A histidine on a helix of the target, an HMA domain-containing protein from Bacillota, offers a binder both a flat ring to lean on and groups for hydrogen bonding. The binder here is a 124-residue nanobody. All structures and binding changes described are a computational model's predictions, not observations.

Target: MVQVTLEIDGMMCGMCEAHVGDAIRKQLPEARKVSASAGKGEVRFLLENELPKPMLEHELHRAIDPLGYRLLSVAIGEPEVKKGFFHFGA

Starting nanobody: QVQLQESGGGLVQTGGSLRLSCKASGRTFNIPLMAWSRQAPGKQREFVASIQFSDDTRYYSGSVKGRFTVSRDNAKETVYLQMNDLKPEDSAVYYCAAYKLINEDLPWDMKEYWGRGTQVTVSS

A model of the two together, with the target as the first chain:
């Protein structure tokens, strides 16, 4: 299981967060816990299976570009572990 | 522009093996990766395996890792999926996909080409 973190330009409001989240879930049905933040210009989600980065980026551009936003970066890493009120234990 | 033809599907008993082939033809230049996906009735298509041609890097879904092997034969423009220790839940139509670069400077800027699929049925 991997965490995917997106940097997206152009999300200006809460409706944008919902539209991006819905587009990602539609394009990547295996995406879990999709969370979008317009204030941070950030989207996070989990994938159970690691994909080739070019393939993942391809799918994400297909989901996001038609909405008129700019996908600036895609980062793939280990899922963050939450431990009650403290989550910086790594 | 790219045509993909899958073969090797069929009926097999639980614990058996099959080898799928996918032959690419047409304008097969600038294809950095090919993949296998599958779709069972009433379910969404899911990723199975892929191979990157530049360094032979291979990816597998967790459900098939250790049982399936993706490989290639560049001389025949063919990729294979060796499926071992087959289970009833592996029953699906298996699709081959090729990802062809549109823009050589942007590795994600690709066009998808899909085959028509081959049926794999695993009986109890």
């Amino acid at each position: 299981m991997v965490q995917v973190t997106l940097e997206i330009d152009g999300m200006m409001c809460g409706m944008c967060e919902a539209h991006v989240g819905d587009a990602i879930r539609k394009q990547l049905p295996e995406a879990r816990k999709v969370s979008a933040s317009a204030g941070k210009g950030e989207v996070r989600f989990l994938l159970e299976n690691e994909l080739p980065k070019p393939m993942l980026e391809h799918e994400l551009h297909r989901a996001i570009d038609p909405l008129g936003y700019r996908l600036l970066s895609v980062a793939i890493g280990e899922p963050e572990v939450k431990k009650g009120f403290f989550h910086f234990g790594a | 522009q790219v045509q993909l033809q899958e073969s090797g599907g069929g009926l097999v008993q639980t614990g058996g093996s099959l080898r799928l082939s996918c032959k690419a033809s047409g304008r097969t230049f600038n294809i950095p990766l090919m993949a296998w996906s599958r779709q069972a009735p009433g379910k969404q298509r899911e990723f199975v395996a892929s191979i990157q041609f530049s360094d032979d890097t291979r990816y597998y879904s967790g459900s098939v890792k250790g049982r399936f092997t993706v490989s290639r034969d560049n001389a025949k423009e063919t990729v294979y999926l060796q499926m071992n220790d087959l289970k009833p839940e592996d029953s699906a139509v298996y699709y081959c996909a090729a990802y062809k670069l549109i823009n050589e400077d942007l590795p994600w800027d690709m066009k998808e080409y899909w085959g028509r699929g081959t049926q794999v049925t695993v009986s109890s």

Residues are numbered sequentially along each chain, not by an antibody scheme. At the start, the nanobody's CDR3 loop meets the target around that histidine, H58, while CDR2 and the framework meet the target's loop from N49 to P52. Mutations are always in the nanobody and are made on the working design, the best so far.

Q: Evaluate S to G at position 50 with Y to I at position 99: better binder, worse binder, or equivalent?

A: A far worse binder, as predicted. In CDR3, Y99 lies against target M55 and H58, while S50 in CDR2 only grazes target P52 and M55. Isoleucine may cover that surface less well than a ring, but the variant cannot be placed reliably, so its contacts are unknown.

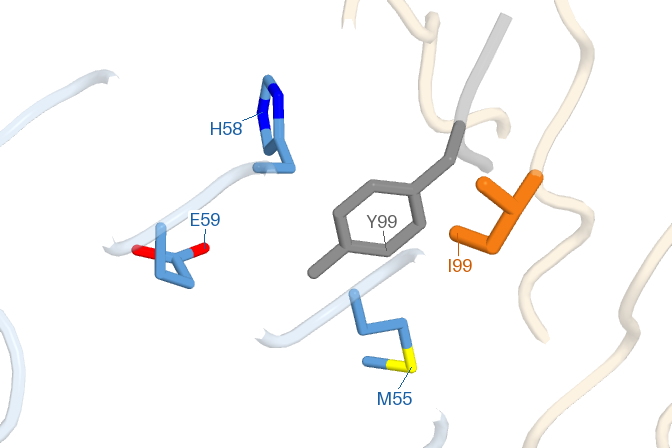
Y to I at position 99 beside target M55, H58 and E59, with the old side chain gray, the new one orange and target residues blue. Only one of the repeated predictions is pictured each time, with dashes for its possible hydrogen bonds; some don't hold up in repeat predictions, and the text doesn't count them.

Q: How would Y to L at position 99 with P to G at position 107 change engagement with the target?

A: It sharply weakens predicted engagement, and no dependable binding position emerges. Leucine lacks the ring that meets target M55 and H58. P107 only brushes target P54, but replacing it with glycine could loosen CDR3.

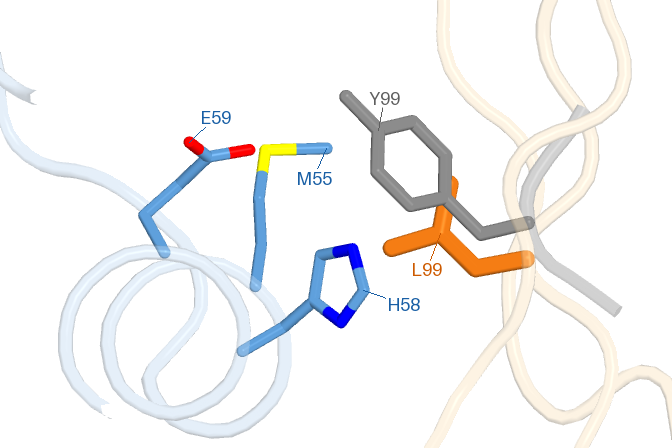
Y to L at position 99, near target M55, H58 and E59.

Q: Does Y to R at position 59 with E to G at position 112 retain, exceed, or fall short of the working design's binding?

A: It is predicted to fall short. In CDR2, Y59 rests on target E50, L51 and P52; arginine gives up L51 but forms a salt bridge with E50. Nanobody L33 and S50 also gain contact with target P52, and L33 with M55. In CDR3, however, glycine loses E112's hydrogen bond to target H58 and salt bridge to target R62, which may outweigh those gains.

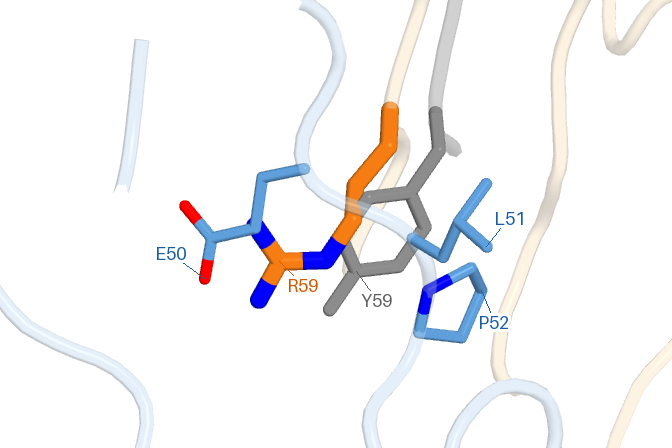
Y to R at position 59, near target E50, L51 and P52.

Q: Is P to I at position 107 with E to D at position 112 a better, worse, or equivalent binder?

A: A worse binder in the model, with uncertain placement. Aspartate keeps the charge that pairs with target R62 but has less reach, while isoleucine removes proline's backbone constraint near target P54. This design alone cannot separate the two effects.

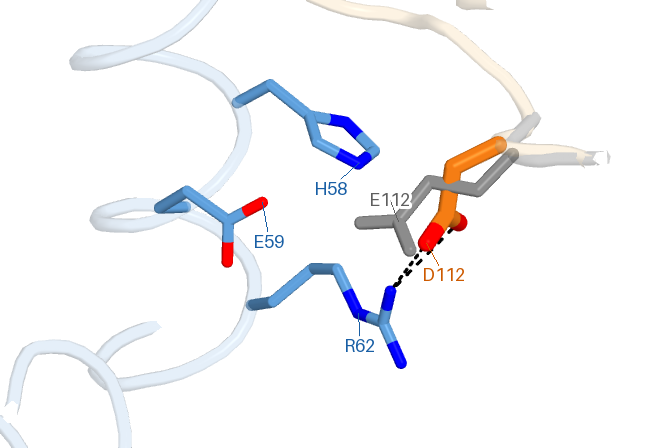
E to D at position 112, near target H58, E59 and R62.

Q: How would L to V at position 33 with Y to A at position 99 affect engagement?

A: Predicted engagement weakens greatly, with no reliable pose. L33 in CDR1 lightly touches target P52, P54 and M55. Shortening both it and Y99 plausibly leaves target M55 poorly covered.

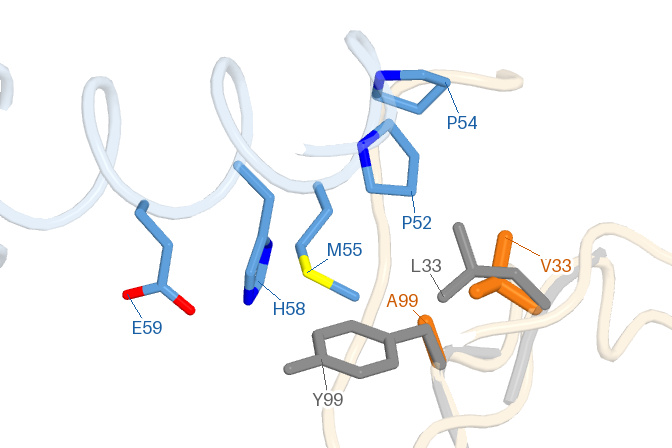
L to V at position 33 and Y to A at position 99, laid onto the working design's pose near target P52, P54, M55 and H58.

Q: Does P to L at position 107 with E to W at position 112 retain, exceed, or fall short of current binding?

A: It falls far short in the prediction, and its position is unresolved. Bulky, neutral tryptophan cannot replace the salt bridge to target R62, and losing proline may also reshape CDR3.

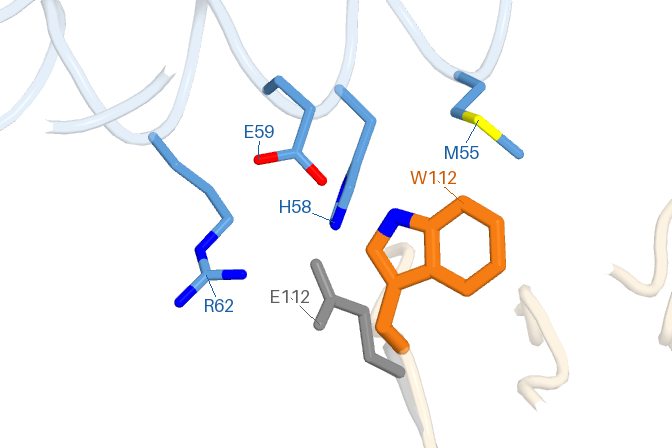
E to W at position 112, laid onto the working design's pose near target H58, E59 and R62.

Q: Evaluate W to E at position 108 with M to T at position 110: better, worse, or equivalent?

A: Far worse, the model predicts, without a trustworthy pose. In CDR3, W108 lies against target E57 and H61, M110 lies against target P54 and H58, and both make backbone hydrogen bonds to H58. The smaller, polar replacements probably lose much of that surface, and glutamate could be repelled by target E57.

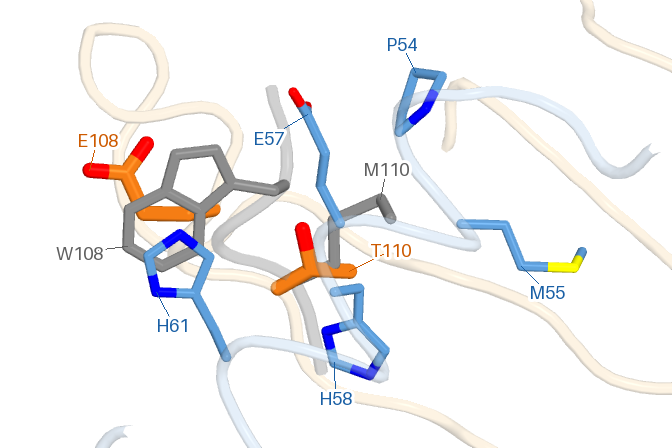
W to E at position 108 and M to T at position 110, laid onto the working design's pose near target P54, E57, H58 and H61.

Q: How would K to E at position 100 with E to D at position 112 change engagement?

A: It leaves predicted engagement about unchanged, and the working design stays. Position 100 in CDR3 makes no lasting target contact either way. D112 loses its hold on target H58 but keeps the salt bridge to R62, still close to the like charge of target E59. The charge therefore seems more important than the reach, and the earlier setback with aspartate may owe more to isoleucine at 107.

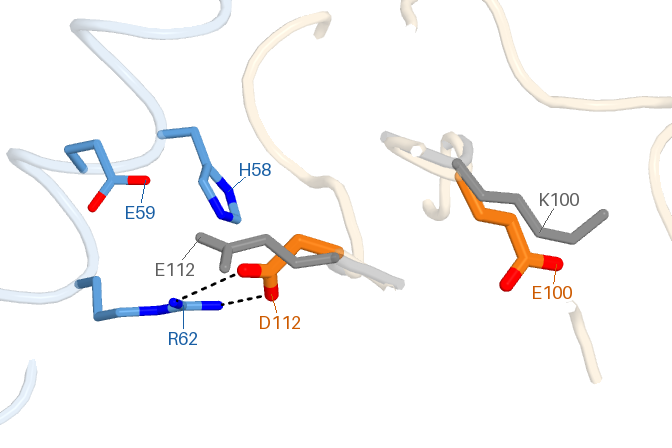
K to E at position 100 and E to D at position 112, with target H58, E59 and R62.

Q: Does Y to E at position 99 with E to K at position 112 retain, exceed, or fall short of current binding?

A: It is expected to fall far short, and the model cannot settle its placement. In the old arrangement, glutamate would put a charge against nonpolar target M55, and lysine would face the positive target R62.

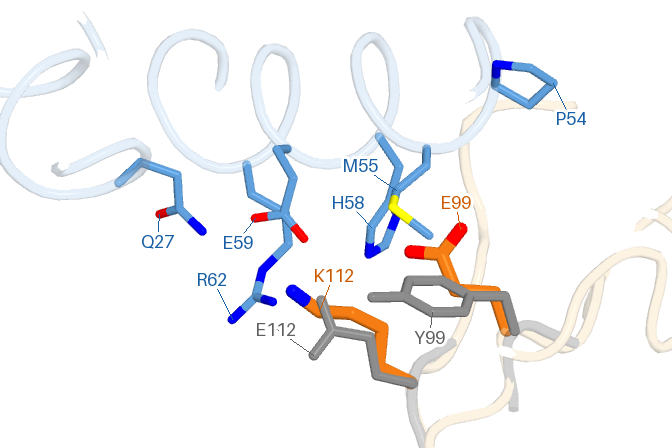
Y to E at position 99 and E to K at position 112, laid onto the working design's pose near target M55, H58, E59 and R62.

Q: Is Y to S at position 59 with M to G at position 110 a better, worse, or equivalent binder?

A: A far worse predicted binder, with no clear pose. The pair removes the ring over target E50, L51 and P52 and the side chain against target P54 and H58. Either loss could be responsible.

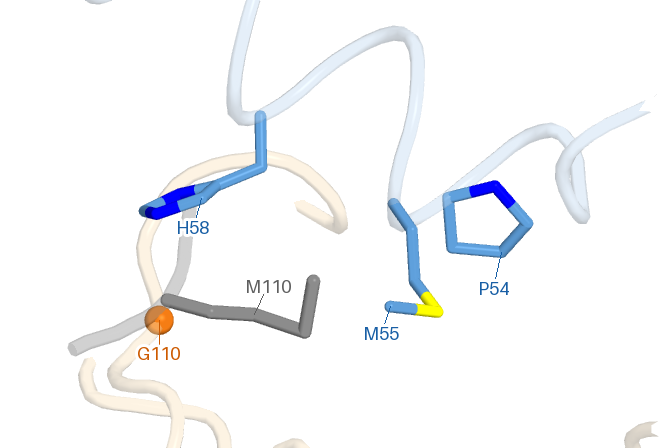
M to G at position 110, near target P54, M55 and H58.

Q: How would S to A at position 50 with Y to K at position 59 affect engagement?

A: It strengthens predicted engagement and becomes the working design. A50 sits against target P52, which serine only skimmed, and nanobody L33 settles onto target M55. K59 gives up target L51, keeps P52 and forms a salt bridge with target E50. Nonpolar contact and charge pairing may both help.

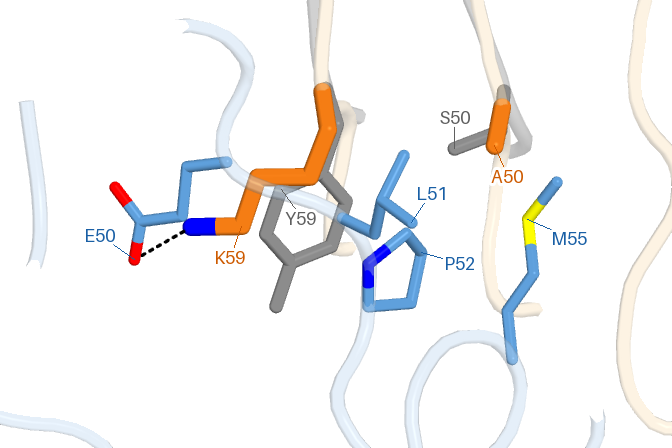
S to A at position 50 and Y to K at position 59, near target E50, L51, P52 and M55.

Q: Does A to L at position 35 with M to A at position 110 retain, exceed, or fall short of the working design's binding?

A: It falls far short in the model. L35 in CDR1 makes fuller contact with target M55, but framework F47 loses M55 as it and nanobody L33 gain target P52. A110 loses target P54 and the backbone hydrogen bond to H58, which it now only grazes. The added bulk apparently cannot compensate, and may itself displace F47.

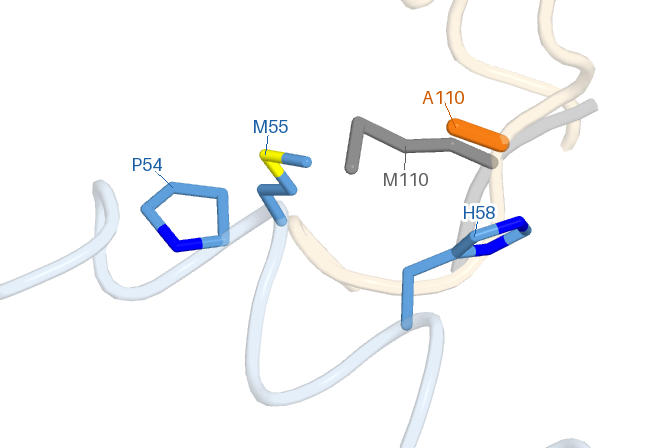
M to A at position 110, near target P54, M55 and H58.

Q: Evaluate L to T at position 33 with A to G at position 35: better, worse, or equivalent?

A: Far worse, by prediction. Both CDR1 positions lose touch with target M55, and nanobody M110 loses its backbone hydrogen bond to target H58. This suggests that nonpolar bulk in CDR1 also helps seat CDR3.

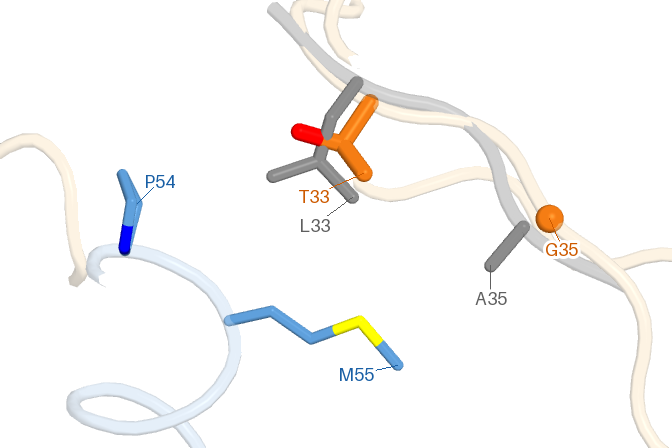
L to T at position 33 and A to G at position 35, near target P54 and M55.

Q: How would L to V at position 33 with K to D at position 59 change engagement?

A: It greatly weakens modelled engagement. V33 still reaches target M55, and D59 still meets target P52, but the salt bridge to target E50 disappears. Placing an acid near that glutamate is the likelier cost, though valine may contribute.

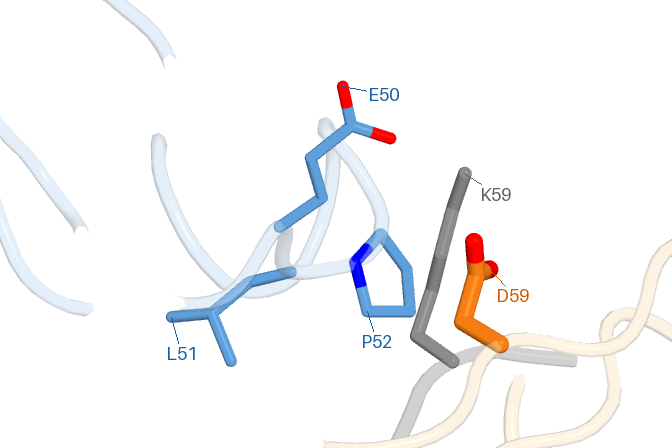
K to D at position 59, near target E50, L51 and P52.

Q: Does A to D at position 50 with M to S at position 110 retain, exceed, or fall short of current binding?

A: It is predicted to fall far short and cannot be positioned with confidence. Aspartate would bring a charge against nonpolar target P52, while serine is probably too short to span target P54 and H58.

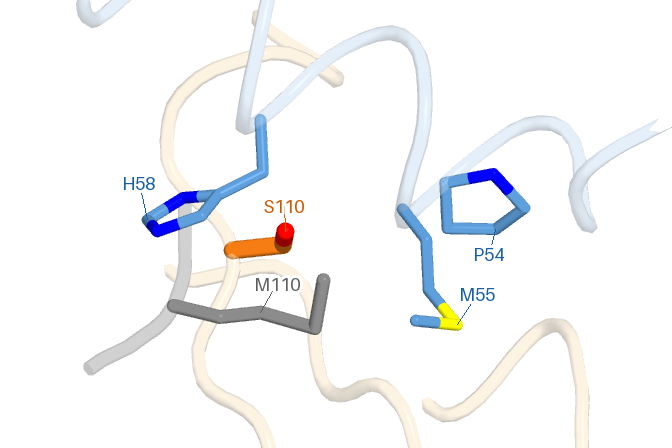
M to S at position 110, near target P54, M55 and H58.

Q: Is Q to R at position 52 with Y to W at position 99 a better, worse, or equivalent binder?

A: A far worse binder, as computed, with no dependable placement. Nanobody Q52 in CDR2 touches target P54, where arginine would add length and charge. Tryptophan keeps a ring for target M55 and H58 but may fit differently. The cause remains open.

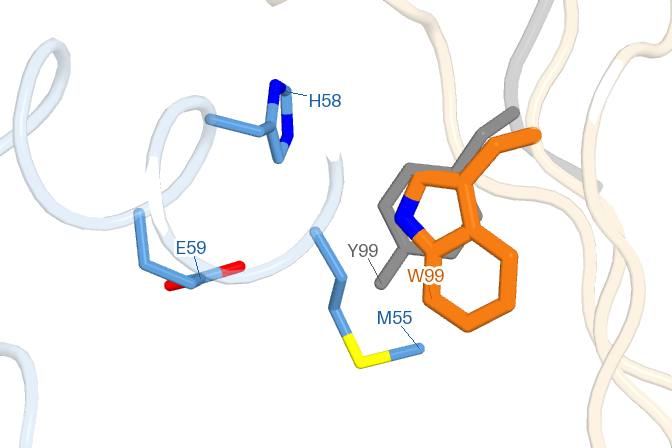
Y to W at position 99, near target M55, H58 and E59.

Q: How would A to V at position 50 with K to S at position 59 affect engagement?

A: It strengthens predicted engagement and becomes the working design. V50 reaches target M55 as well as P52, and nanobody L33 gains P52. S59 trades lysine's salt bridge and P52 contact for a hydrogen bond to the backbone of target E50. Nanobody G62 loses its backbone hydrogen bond to target N49, and Y99 loses target M55. Fuller nonpolar contact may outweigh these losses, though neither mutation is tested alone. Serine's earlier poor showing at 59 now seems more likely due to glycine at 110.

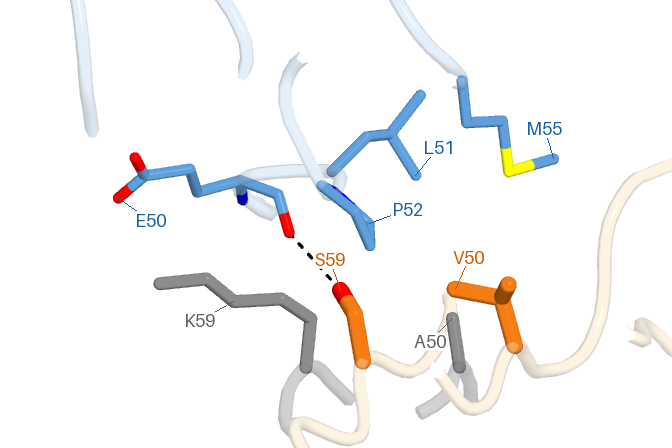
A to V at position 50 and K to S at position 59, near target E50, L51, P52 and M55.

Q: Does L to M at position 33 with E to S at position 112 retain, exceed, or fall short of current binding?

A: It falls far short in the prediction. M33 keeps target P52 and M55 and adds P54, which nanobody W108 also gains. But S112 only brushes target H58, losing the hydrogen bond there and the salt bridge to target R62. Extra nonpolar contact seems unable to replace the acid.

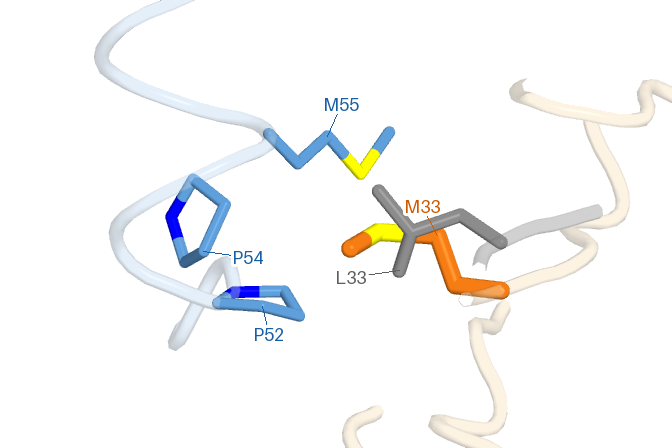
L to M at position 33, near target P52, P54 and M55.

The best design overall carries S to V at position 50 and Y to S at position 59. It is predicted to bind far better than the start, with moderate confidence in its interface.

Final nanobody: QVQLQESGGGLVQTGGSLRLSCKASGRTFNIPLMAWSRQAPGKQREFVAVIQFSDDTRSYSGSVKGRFTVSRDNAKETVYLQMNDLKPEDSAVYYCAAYKLINEDLPWDMKEYWGRGTQVTVSS

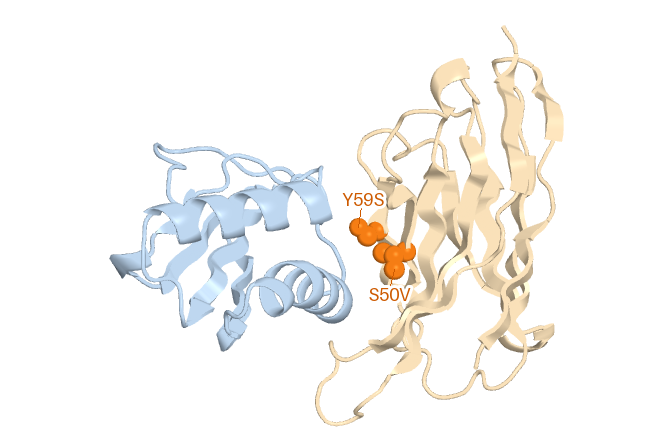
The final complex, with the target pale blue, the nanobody pale orange and side chains that differ from the start as orange spheres.

Because the mutations come in pairs, preferences at single positions are inferences. Around target H58, the predictions favor keeping the nanobody's CDR3 side chains: tyrosine at 99, proline at 107, tryptophan at 108 and methionine at 110. They also favor an acid at 112, either glutamate or aspartate, to pair with target R62.

Over target L51, P52 and M55, the predictions favor nonpolar cover from nanobody L33, F47 and a small hydrophobic residue at 50, with valine in the best design. At nanobody position 59, they favor a partner for target E50, either lysine for its charge or serine for its backbone. They disfavor an acid at nanobody 50 or 59, smaller side chains at 33 or 110, replacing Y99, and losing the negative charge at 112.